Substitutions in a nanobody against a Caldicellulosiruptor response regulator receiver protein

The target was a response regulator receiver protein from Caldicellulosiruptor. Its binding site spanned strand residues, neighbouring loops and one side of a helix.

Target sequence: MKRIMIVDDSPMIHKLLKKEIEKLGHEVCYCATNGQEAVEKYFELKPDLIFMDVTMPVLEGDAAYNKICEKDKSCKVVFLTAIGDKELLNLSDTSNVVTIIKKPFKGEDIQNAINMAFGGQ

Starting nanobody (VHH, 118 residues): EVQLVESGGGVVQPGGSLRLSCAASGFTIRKYLLYWYRQAAGIERELIATINLFGATTYVDSVKGRFTISRDNSENTMYLQMNSLRAEDTGLYYCARLDPRRLEVGYWGQGTLVTVSS

Modelled complex:
Amino acid sequence: MKRIMIVDDSPMIHKLLKKEIEKLGHEVCYCATNGQEAVEKYFELKPDLIFMDVTMPVLEGDAAYNKICEKDKSCKVVFLTAIGDKELLNLSDTSNVVTIIKKPFKGEDIQNAINMAFGGQ
Amino acid sequence: EVQLVESGGGVVQPGGSLRLSCAASGFTIRKYLLYWYRQAAGIERELIATINLFGATTYVDSVKGRFTISRDNSENTMYLQMNSLRAEDTGLYYCARLDPRRLEVGYWGQGTLVTVSS
């Protein structure tokens, strides 16, 4: 049983990810809609894994990743990306990136990402 | 300069084994998502195996149980152990690395040819 946070500005993505995560026997402990909310809730809730959208209002996913992983080197992040993202990202260190999922995704993609985060335990 | 150089390809009979190597330079392999892809003639490249910095791996169904991805951080080299090879495994095999600025595969080797001859 792991505690997972979802960070995406789409309620549909929250529903899809929550369904797949809970089907695999894990808990969604929070759904954030922007990077600033994600940073605040990460340190409050200390999730075992984050699914993080790259492009969000207020604070983008690469900036949120950097703020979290600067302070907590044990964080684990799966990025969600859209086809056609053209802006270069500014990740300070890729050490905490578990894997990348391209939208649109399937349940198999979520299962594989969770296995890459926790499957060697 | 980031470079990836595959080796170890060759001709093998069905049921045989090969070990592919991917020698990396210009970066430390333990810090990146790494991939093996293959390409059969006339088909797009297919992702077949992934390894992350935590040592966790994934495989496509067609190679699960037969192929093992691994790495040796002291040699800065990634490997693909291929057992129980089949004719459909024939193709060019590429190692690849994530480009973190785009969150997509951004660096490729030149490929090593594997031929499974019946």

Every structure and effect on binding described here came from computation, not experiment. Residues are numbered sequentially along each chain, and substitutions are always in the binder. Each candidate was compared with the parent sequence, the best design up to that point.

The first candidate was A56T+P100K. In CDR2, A56 had rested on target M116, and in CDR3, P100 had rested on target T94. Predicted binding with this pair worsened sharply. No reliable pose emerged, so the loss could not be assigned to either substitution.

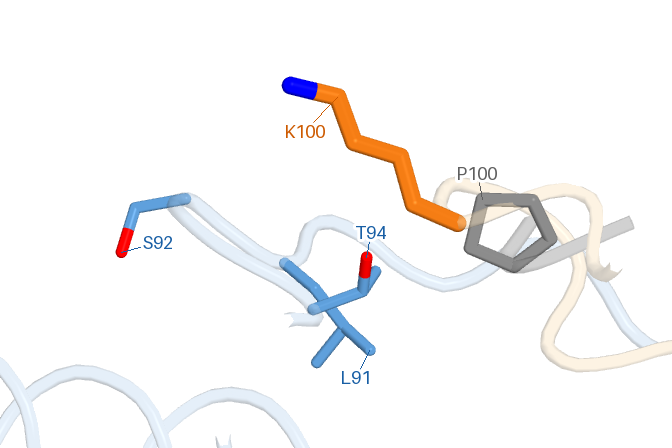
P100K near target L91, S92 and T94, with the old side chain gray, the new one orange and target residues blue. Dashes in these pictures mark polar contacts in a single prediction; only those that persist from model to model count as bonds in the text.

N52G+T58Y changed two CDR2 residues. N52 had hydrogen-bonded to the backbone of target V98 and M116, while T58 lay against target N112 and M116. Scoring suggested much poorer binding, and the binder could not be placed with confidence. Glycine cannot make side-chain hydrogen bonds, a possible cause that this pair alone could not establish.

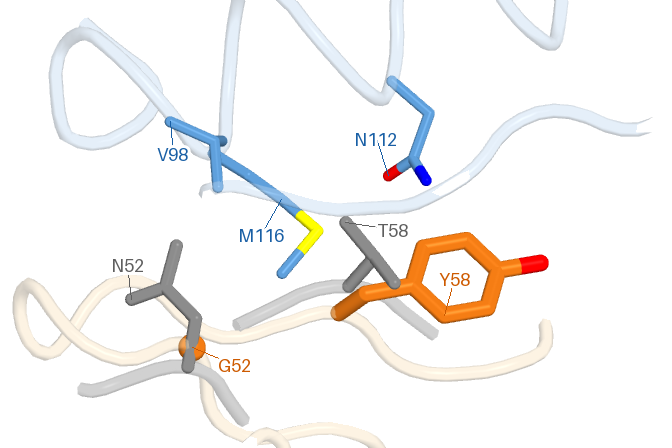
N52G+T58Y with target V98, N112 and M116.

K31D reversed the charge of a CDR1 residue that had made a backbone hydrogen bond to target T94. This variant was predicted to bind far worse. Its pose was uncertain, but an acidic side chain may have been unwelcome near the loop carrying target D93.

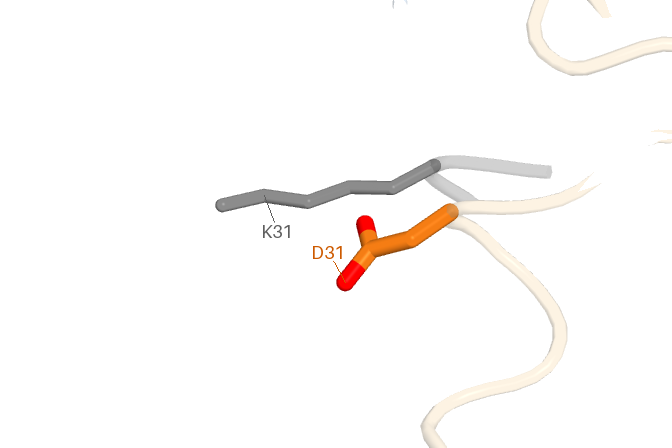
K31D, with no target residue close enough to be drawn.

P100L+R102M replaced CDR3 residues that had touched target T94 and L88, respectively. The calculation marked the variant as strongly affinity-lowering. It gave no dependable complex. Losing proline may have loosened the loop, although the two effects were not separated.

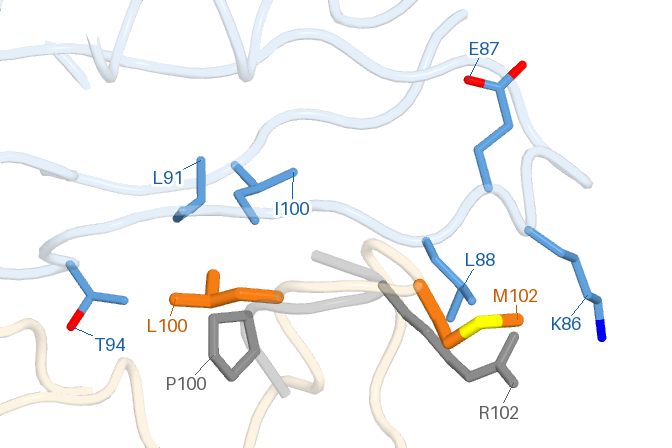
P100L+R102M with target residues including L88, L91 and T94.

Next came T50Y+A56D, at two CDR2 positions that had both contacted target M116. The pair greatly worsened modelled binding and left the pose unresolved. Crowding by tyrosine or a charge beside methionine could each have been responsible.

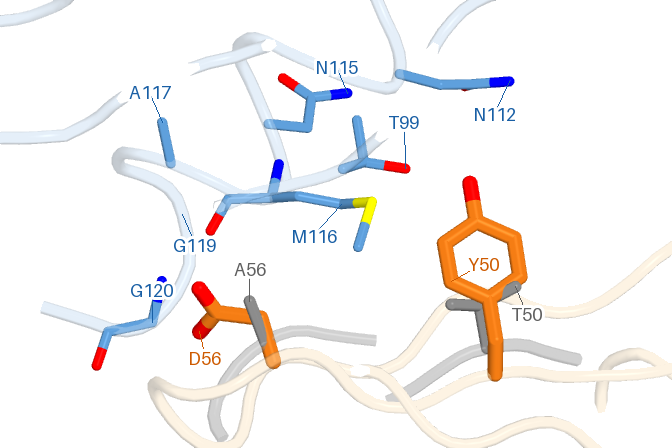
T50Y+A56D with target residues including T99, N112 and M116.

F54Y added a hydroxyl to the CDR2 ring that had sat against target K76, N96 and V98. The predicted outcome was a less stable complex. Without a trustworthy pose, the cost of burying that hydroxyl remained only a plausible reason.

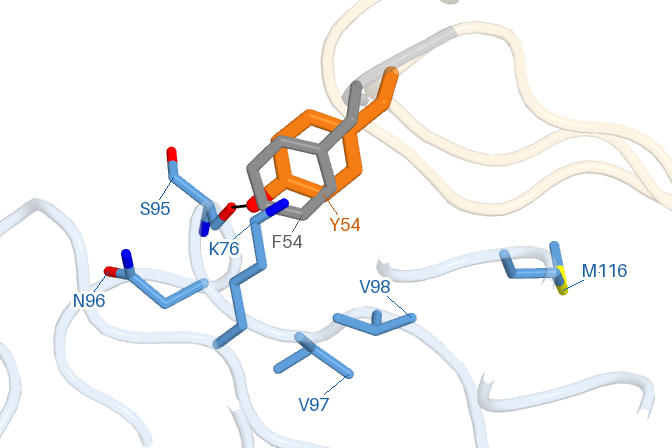
F54Y with target residues including K76, N96 and V98.

L33M altered a CDR1 leucine that had leaned on target T99 and I100. Computed binding with methionine fell steeply. No convincing arrangement was found; perhaps the shorter, branched leucine fitted this surface better than a flexible chain.

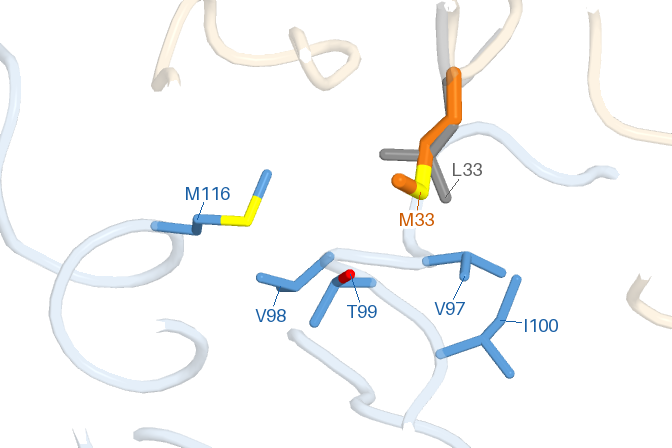
L33M with target V97 to I100 and M116.

T58Y was then tried alone, replacing the threonine against target N112 and M116. Scoring suggested far better binding, and this candidate became the parent sequence. Y58 touched the same two helix residues, probably covering them more fully with its broad ring. The result also pointed to N52G as the likely liability in the earlier pair.

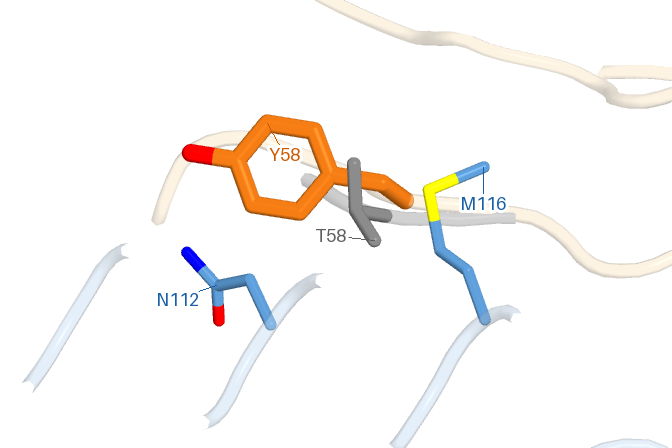
T58Y with target N112 and M116.

L33K put a charge in place of the leucine that had started out against target T99 and I100. This variant was expected to bind much worse, and no reliable pose was obtained. Taken with L33M, it suggested that the position needed leucine's shape as well as its nonpolar character.

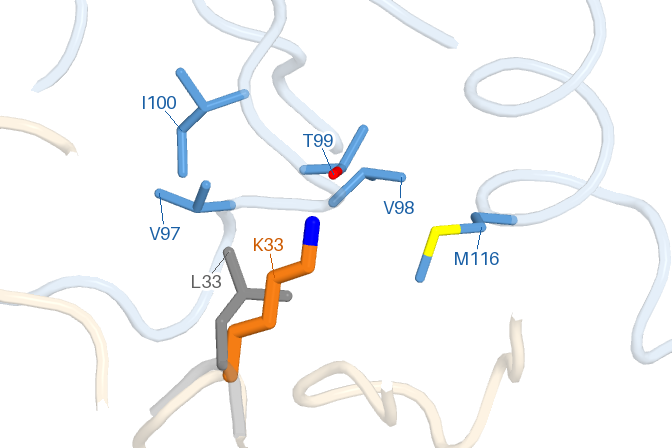
L33K overlaid on the parent's pose, with target V97 to I100 and M116.

A56G removed the methyl group that had rested on target M116. The variant was classed as affinity-enhancing in the prediction and was carried forward with T58Y. G56 only grazed target M116, so the contacts did not explain the gain. Glycine may have eased the CDR2 backbone conformation.

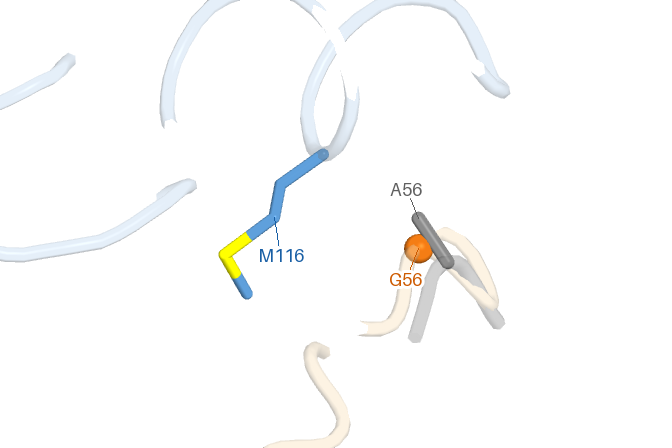
A56G with target M116.

L53P+V105P followed. In CDR2, L53 had touched target S95, whereas V105 in CDR3 had no lasting target contact. The pair improved modelled binding, and both substitutions entered the parent sequence. P53 still met target S95, and P105 formed no persistent contact. Elsewhere, binder K31 gained a backbone-to-backbone hydrogen bond with target S95, binder Y32 met target T94, and binder P100 reached target L91. The prolines may have settled the loops against the target, but neither could be credited alone.

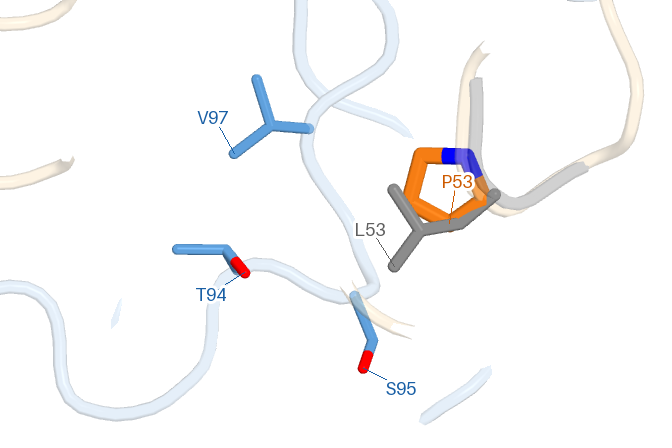
L53P with target T94, S95 and V97.

R101V replaced a CDR3 arginine that had lain against target L88 and hydrogen-bonded, backbone to backbone, with target L89. The computed outcome was a complex of similar stability, and the parent sequence was kept. Valine preserved both interactions, suggesting that neither needed the charge. Binder L98 picked up target T94, while binder P100 lost target L91.

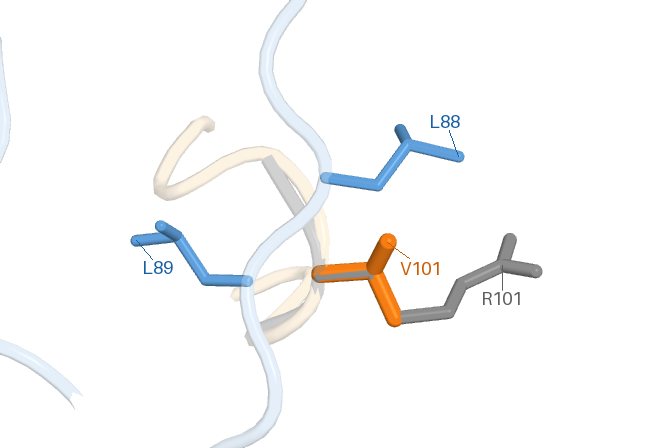
R101V with target L88 and L89.

E104Y changed a CDR3 residue with no consistent target contact. Predicted binding held, and the substitution was not retained. Tyrosine likewise found no steady partner, which probably explained the indifference, although the contact between binder P100 and target L91 was lost.

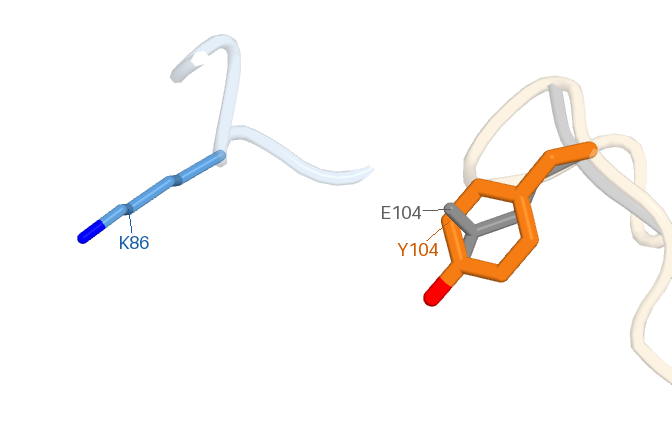
E104Y with target K86.

T50I replaced the CDR2 threonine touching target M116. Scoring suggested essentially unchanged binding, so the parent sequence stood. Isoleucine kept that contact, and binder L98 gained one with target T94. Both side chains are beta-branched, and the hydroxyl appeared dispensable.

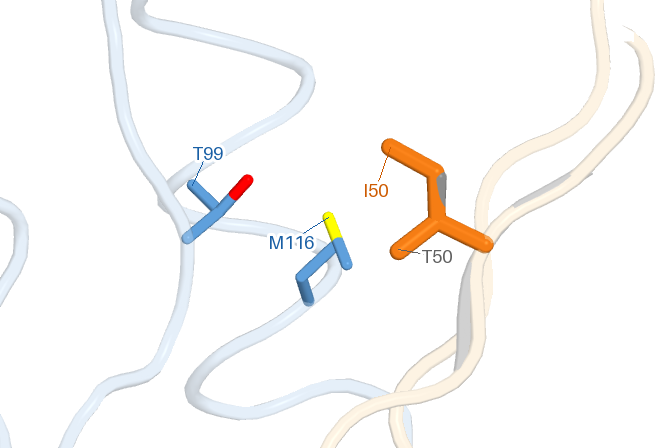
T50I with target T99 and M116.

K31R exchanged the CDR1 lysine whose backbone had bonded to target T94 and S95. This variant was predicted to bind about as well as the parent sequence and was not carried forward. Arginine kept both bonds and added a salt bridge to target D93, while binder L98 met target T94. Desolvation may have offset the bridge's benefit, and the nearby acid fitted the earlier result for K31D.

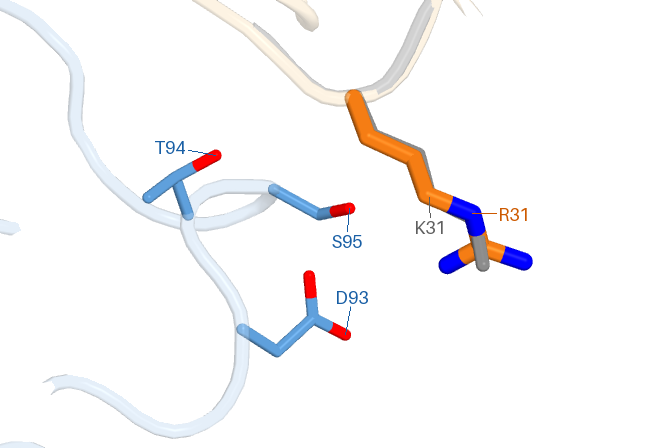
K31R with target D93, T94 and S95.

G56L placed a bulky side chain where glycine had only brushed target M116. The calculation marked it as affinity-preserving, and glycine stayed. Leucine reached target M116, A117, F118 and G119, so small size was evidently not required. The added packing may have balanced the loss of glycine's backbone freedom.

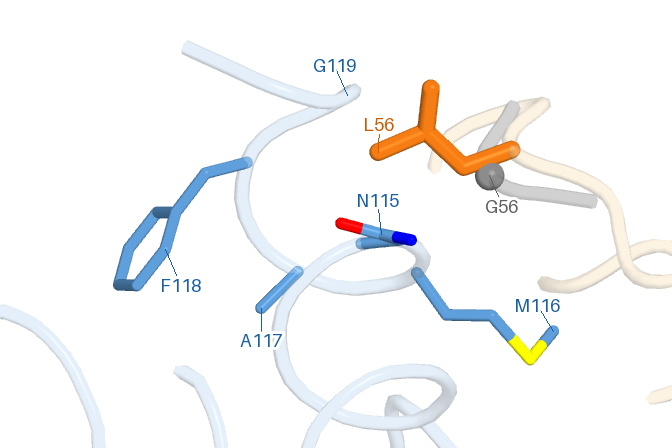
G56L with target N115 to G119.

The best design overall was L53P+A56G+T58Y+V105P. It had a confidently modelled interface and was predicted to bind far better than the start.

Final sequence: EVQLVESGGGVVQPGGSLRLSCAASGFTIRKYLLYWYRQAAGIERELIATINPFGGTYYVDSVKGRFTISRDNSENTMYLQMNSLRAEDTGLYYCARLDPRRLEPGYWGQGTLVTVSS

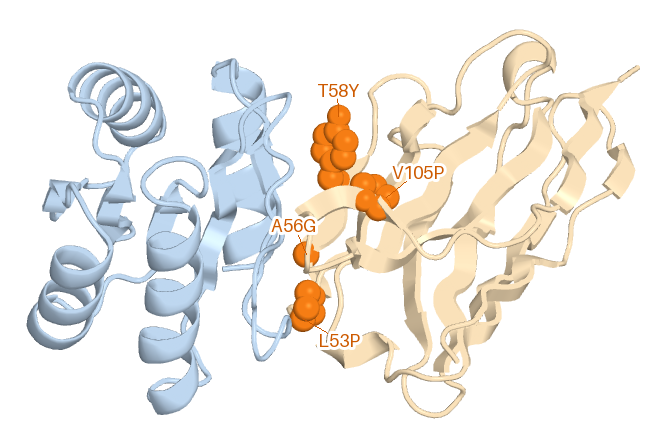
The final complex, with the target pale blue, the binder pale orange and side chains that differ from the start as orange spheres.

The predictions favored a binder whose CDR2 covered target N112 and M116 with tyrosine at position 58, the clearest single gain. They also favored keeping binder N52 for its hydrogen bonds to the target backbone, F54 against target K76, N96 and V98, and L33 against target V98 and T99. Binder position 31 suited a basic residue near target D93, and prolines at 53 and 105 helped as a pair. In CDR3, P100 lay on target L91 and T94, and L103 lay on target F79, T81, L89 and I100, though L103 was never varied.

The binder tolerated isoleucine at 50, leucine in place of glycine at 56, valine at 101 and tyrosine at 104, but extra contacts alone did not ensure better predicted binding. The predictions argued against aspartate at 31, methionine or lysine at 33, and tyrosine at 54. They probably also disfavored glycine at 52, while A56T+P100K, P100L+R102M and T50Y+A56D could be counted as harmful only in those combinations.